# Substitutions in a minibinder against 7,8-dihydroneopterin aldolase

The target is 7,8-dihydroneopterin aldolase from Bacteroidales: MKSFIHIDDIRLHACHGVLPQEQLTGNDYIINVRVGYDISRAMYTDDVADTLNYAEVYNIIKEEMNVPSKLIEHVAGRITDHLMASYADITSITLRITKLNPPMGADCNGAGVEITVTRGDA

The starting design is a 74-residue minibinder: GPEDIVIIIRSKKKAYGRKLVRIARENLKYLAKKGLTLDEMVEVIAEWARYYLLPGDKAVVRSPSGKEIEVRPA

The target site includes a helical patch (Gln21, Leu24 and Thr25), nearby Leu19, the strand residues His13, Asn27 and Asp28, and a loop running from Asn101 to Cys108. The binder meets it with two helices and their adjoining loops. All structures and outcomes here are computed, and none comes from an assay.

Each mutant is made from the best design so far, called the template, and is compared with it.

## I23L

Ile23, in the binder's first helix, rests against target Asn101. Would the I23L mutant be a stronger or a weaker candidate for binding? Stronger, the prediction says, and it becomes the template.

Leucine touches the same Asn101, while binder Lys13 stops packing against target Asp107 and binder Leu31 leaves target Leu24. These contacts don't explain the gain, though leucine generally suits a helix better than β-branched isoleucine.

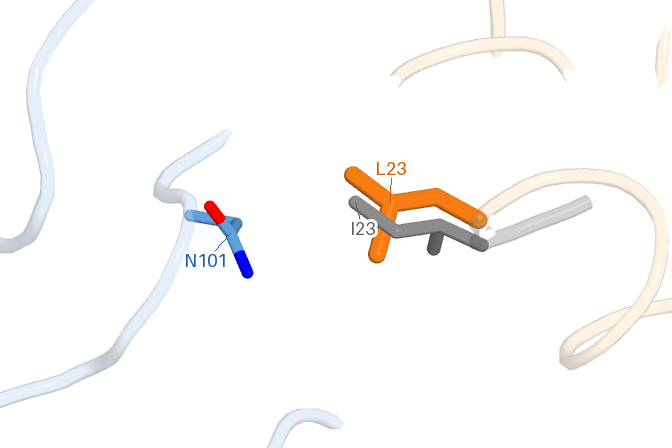
I23L beside target Asn101, with the old side chain in gray, the new one in orange and the target in blue. Each close-up shows one of several predicted models, with close polar atoms joined by dashes; the description keeps to bonds found in a majority of the models.

## L31V

Further along the first helix, binder Leu31 lies against target Thr25. What's the verdict on L31V? Neutral: predicted binding is about the same, and the template keeps leucine.

Valine still reaches Thr25, which suggests that a shorter hydrophobic side chain is enough here.

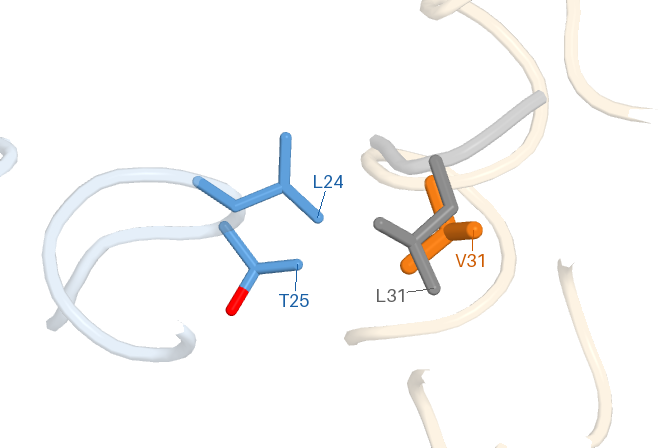
L31V with target Leu24 and Thr25.

## N27K

The binder's own Asn27, also in the first helix, touches target Thr25 and hydrogen-bonds to it. Would one anticipate N27K binding less well than the template? No, comparable binding is predicted, and the substitution is not carried forward.

Lysine hydrogen-bonds to the backbone of target Thr25 and Gly26, and binder Trp48 gains contact with Thr25. However, the first helix loses other contacts with target His13, Leu24 and Thr25, so gains and losses may cancel.

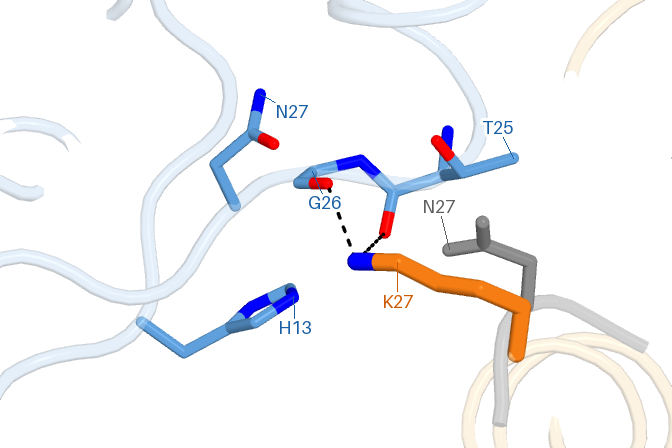
N27K with target His13, Thr25, Gly26 and Asn27.

## Y30R

Tyr30, in the binder's first helix, leans on target His13 and forms a hydrogen bond with it. Would you expect Y30R to destabilise the complex? No, the modelled complex is stabilised, and Arg30 joins the template.

Arginine keeps both interactions with His13, and binder Lys13 again packs against target Asp107. One possible advantage is charge, since arginine places a positive group in the neighbourhood of the target's acidic Asp28.

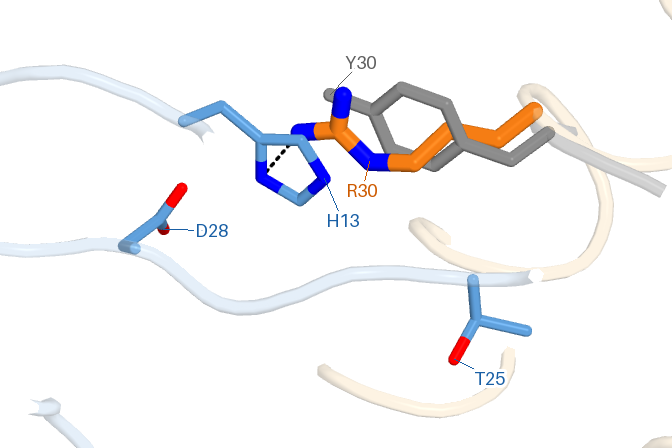
Y30R with target His13, Thr25 and Asp28.

## K19N

Binder Lys19 extends from the first helix to lie against target Asn101 and hydrogen-bond to it. Does the K19N mutant hold onto the target as well as before? No, it is predicted to hold on less well, so lysine stays.

Asparagine preserves the hydrogen bond but loses the packing. Lysine's long hydrocarbon stem probably contributes, and its charge may also suit a loop that carries target Asp107.

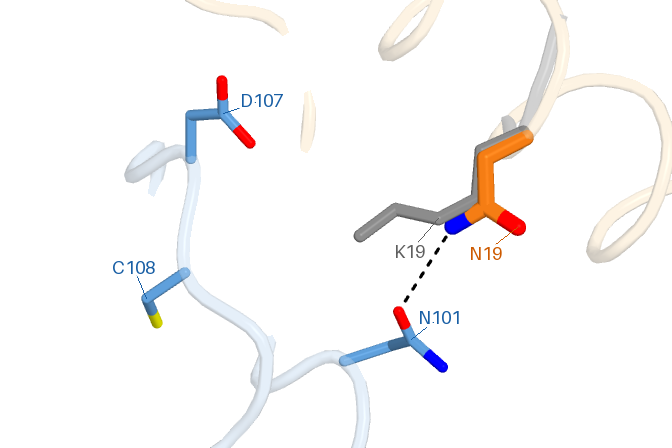
K19N with target Asn101, Asp107 and Cys108.

## L23Q

Binder Leu23 presents a nonpolar surface to target Asn101. Would L23Q make a stronger or a weaker candidate? A far weaker one, by prediction, and the template keeps leucine.

Glutamine maintains the contact and even adds a hydrogen bond to Asn101, while binder Leu31 loses touch with target Thr25. The new bond may not repay the cost of stripping water from an amide. A polar target residue does not always call for a polar partner.

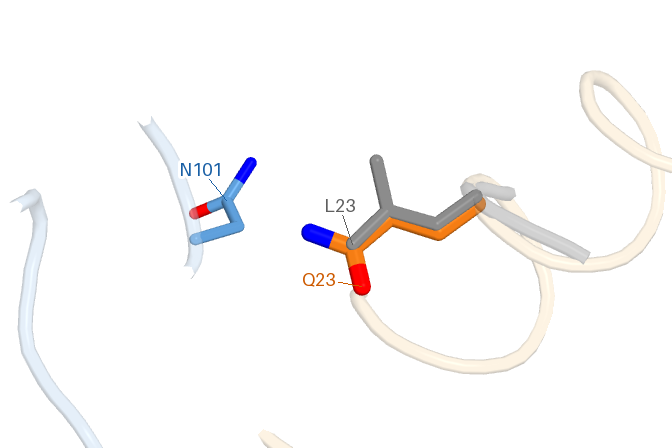
L23Q beside target Asn101.

## R30Y/L53K

This mutant returns binder Arg30, the partner of target His13, to tyrosine. It also puts lysine at Leu53, a binder loop residue that only grazes target Gly105. What's the verdict on R30Y/L53K? Very unfavourable, with much weaker predicted binding. Neither substitution is kept.

Tyrosine still touches and hydrogen-bonds to His13, lysine remains at the fringe of Gly105, and binder Asn27 gains a hydrogen bond to target Thr25. Undoing Y30R plausibly accounts for some of the loss, but the contacts don't explain its size, and L53K is not tested alone.

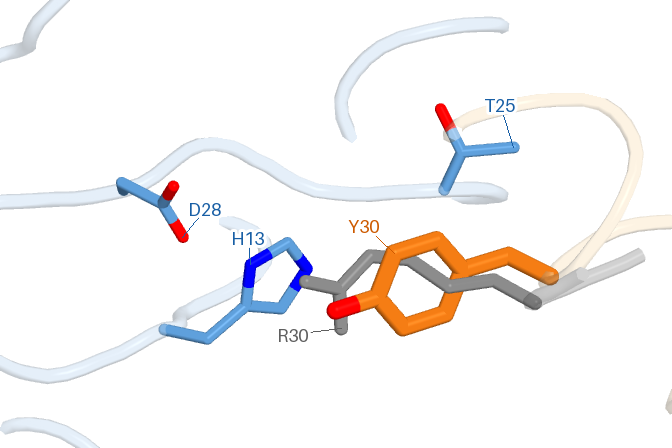
The R30Y substitution with target His13, Thr25 and Asp28.

## Y16I

Early in the binder's first helix, Tyr16 lies against target Asp107. Would one anticipate Y16I binding less well than the template? Yes, weaker binding is predicted, and tyrosine stays.

Isoleucine still meets Asp107, but binder Lys13 no longer packs against that residue. The broad aromatic ring may fit this end of the target loop better than a compact, branched side chain.

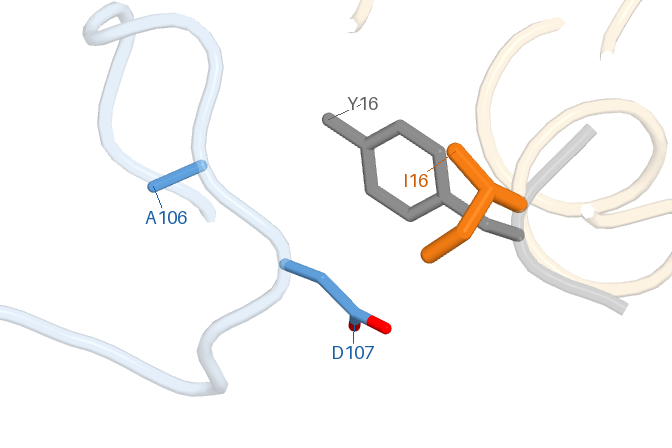
Y16I with target Ala106 and Asp107.

## Y16D

Y16D replaces the same binder tyrosine, next to target Asp107, with aspartate. Would you expect it to destabilise the complex? Yes, the complex is predicted to be greatly destabilised, and the template is unchanged.

The mutant cannot be placed reliably on the target, so its contacts are unknown. A likely reason for the loss is that it removes the ring and brings a negative charge towards the negative Asp107.

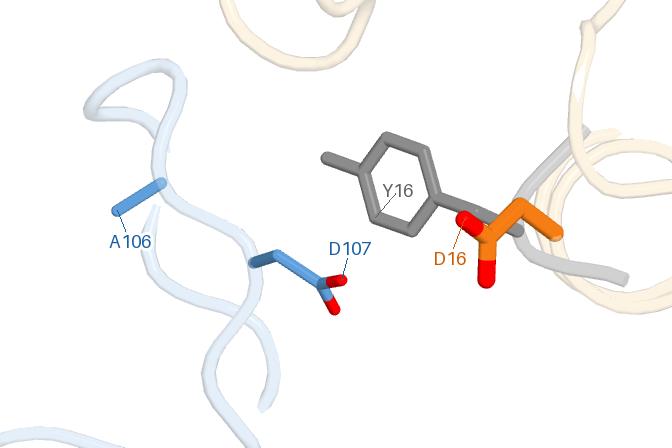
Y16D with target Ala106 and Asp107.

## K29V/Y52R

Binder Lys29, in the first helix, has no consistent target contact. Tyr52, in the second, packs against target Asn101, Pro102 and Pro103, and hydrogen-bonds to target Asn27 and the Asn101 backbone. Does K29V/Y52R hold on as well as before? Yes, and even better in the prediction, so both substitutions enter the template.

Val29 likewise makes no steady contact. Arg52 keeps the hydrogen bonds and proline contacts, gives up packing against Asn101, and adds a hydrogen bond to target Gln21. Binder Val44 and Glu47 now meet Gln21 in place of binder Tyr51, and binder Leu54 reaches target Asp107. The second helix may be seated better, but neither substitution can be credited alone.

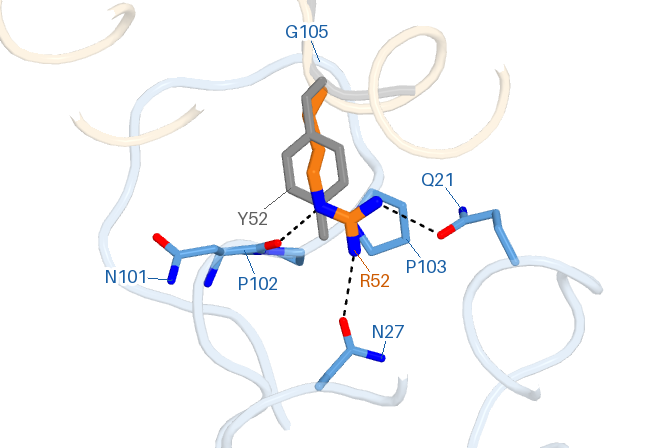
The Y52R substitution with target Gln21, Asn27, Asn101, Pro102, Pro103 and Gly105.

## P55N

Pro55, in the loop after the binder's second helix, just brushes target Gly105. Would P55N be a stronger or a weaker candidate? Neither; it is computed to be about equivalent, and proline stays.

Asparagine makes no lasting target contact. Neither the glancing touch nor proline's rigidity appears to matter much.

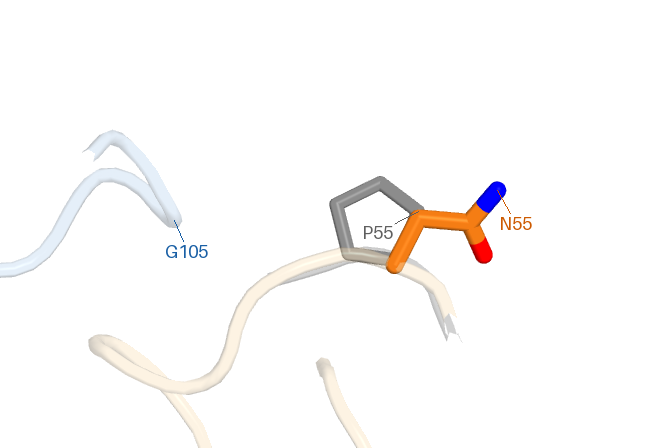
P55N near target Gly105.

## K14P

Lys14 sits at the start of the binder's first helix without engaging the target. What's the verdict on K14P? Neutral, with predicted binding essentially unchanged. The template retains lysine.

Proline does not engage the target either. It usually disrupts the middle of a helix, but is often tolerated in the first turn, which may be why it costs nothing evident here.

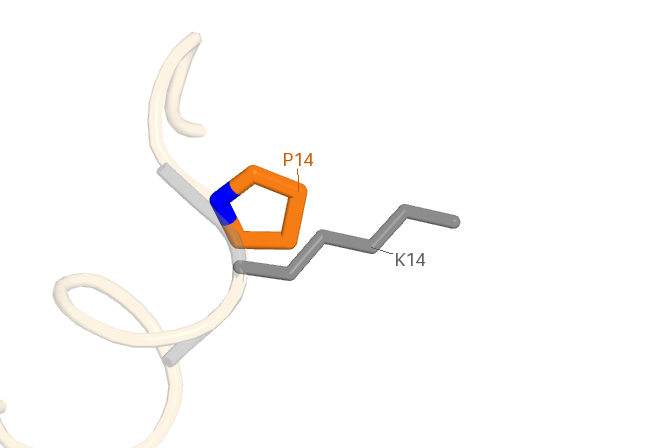
K14P, with no target residue close enough to be drawn.

## V60I

Val60 belongs to the binder's second strand and has no regular contact with the target. Would one anticipate V60I binding less well? No, comparable binding is expected, and valine stays.

Isoleucine also remains off the interface. Both residues favour strands, so the fold probably accommodates the extra carbon.

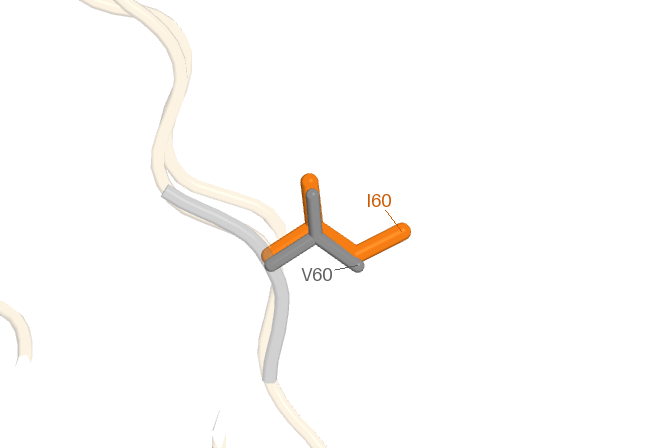
V60I, with no target residue near enough to appear.

## L54N

Binder Leu54, in the loop after the second helix, nestles against target Ala106 and Asp107. Would you expect L54N to destabilise the complex? Yes, the modelled complex is less stable, so leucine is retained.

Asparagine only skims target Gly105, Ala106 and Asp107. This stretch offers mostly backbone and small side chains, and a bulky nonpolar residue probably covers it better than a short amide.

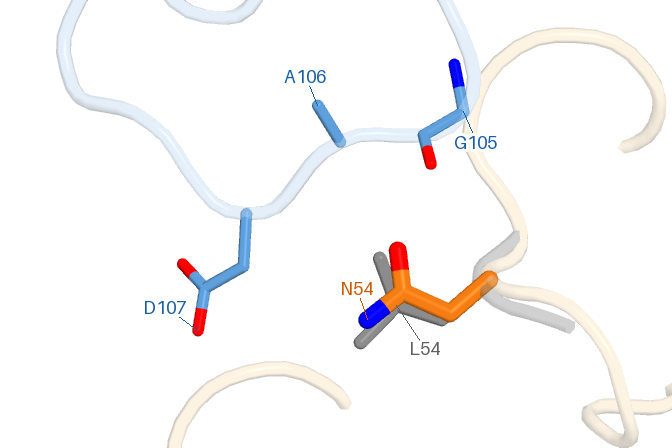
L54N with target Gly105, Ala106 and Asp107.

## L53A

Its neighbour in the binder loop, Leu53, scarcely reaches target Gly105. Does the L53A mutant hold on as well as before? Yes, about as well by prediction, and the template stays as it is.

Alanine makes the same marginal contact, so leucine's bulk seems dispensable. If lysine contributes to the loss in R30Y/L53K, its charge is a likelier cause than the missing leucine.

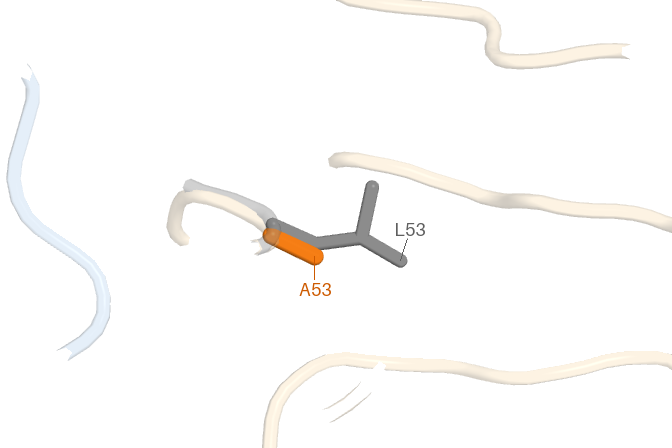
L53A, with no target residue close enough to be shown.

## R52M

Binder Arg52 lies against target Pro102 and Pro103 and hydrogen-bonds to target Gln21, Asn27 and the Asn101 backbone. Would R52M be a stronger or a weaker candidate? Neither; predicted binding is equivalent, and arginine stays.

Methionine packs against Asn101 and Pro103 with none of those hydrogen bonds, and binder Trp48 loses contact with target Gln21. Filling this space with a long side chain may matter more than the polar bonds, which cautions against crediting them for the K29V/Y52R gain.

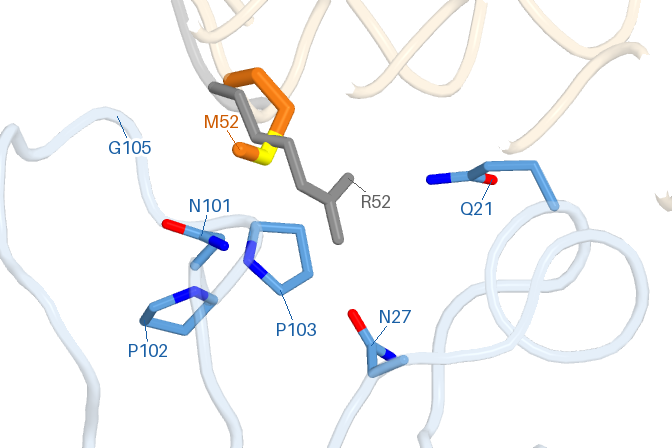
R52M with target Gln21, Asn27, Asn101, Pro102, Pro103 and Gly105.

## R30L

Binder Arg30 both touches and hydrogen-bonds to target His13. What's the verdict on R30L? Unfavourable, with weaker predicted binding, so arginine remains.

Leucine loses the hydrogen bond and makes only faint contact with target His13 and Thr25. It probably lacks the necessary reach and polar tip. Tyrosine has both and still trails arginine, which suggests that positive charge helps too.

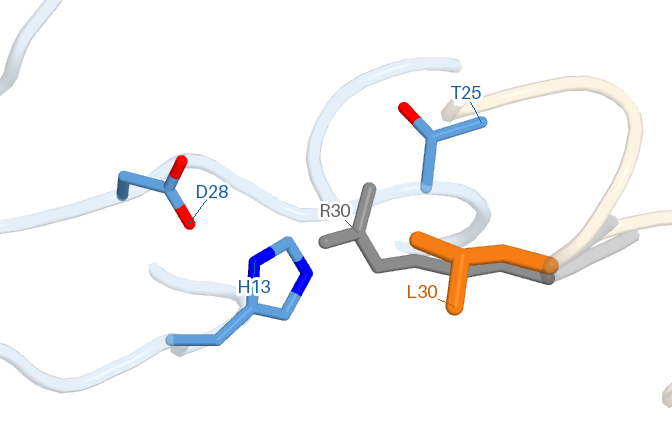
R30L with target His13, Thr25 and Asp28.

## The resulting design

The best design carries I23L/K29V/Y30R/Y52R: GPEDIVIIIRSKKKAYGRKLVRLARENLVRLAKKGLTLDEMVEVIAEWARYRLLPGDKAVVRSPSGKEIEVRPA

It is predicted to bind far better than the starting design, and its interface is modelled with confidence.

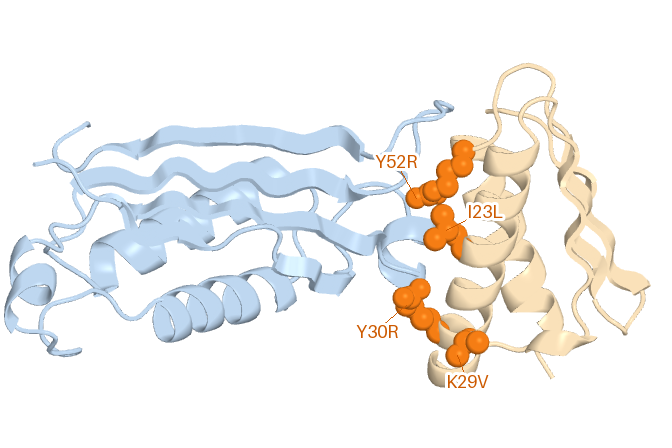
The whole final complex, with the target in pale blue, the binder in pale orange and the side chains that differ from the start as orange spheres.

## What this target wants from a binder

Along the target loop from Asn101 to Asp107, the predictions favour close packing. That means an aromatic ring at binder position 16 against Asp107, a long lysine at 19 and a nonpolar leucine at 23 against Asn101, and leucine at 54 over Ala106 and Asp107. Binder position 52 accepts either arginine or methionine against target Pro103. Opposite target His13, position 30 does best with a long, positive hydrogen-bond donor.

Other contacts in the model go untested. Binder Tyr51 forms backbone hydrogen bonds with target Met104 and Gly105, and binder Lys13 makes a salt bridge with target Asp107. Binder Lys34, Val44, Glu47 and Trp48 cover the target's helical patch. Binder positions 14, 27, 31, 55 and 60 tolerate the substitutions tried, and 53 accepts alanine.

The predictions argue most strongly against aspartate at binder position 16, glutamine at 23 and the R30Y/L53K pair. They also disfavour the shorter side chains tried at 16, 19, 30 and 54. Across this site, they favour side chains that reach and cover the surface, and an added hydrogen bond is no guarantee of improvement.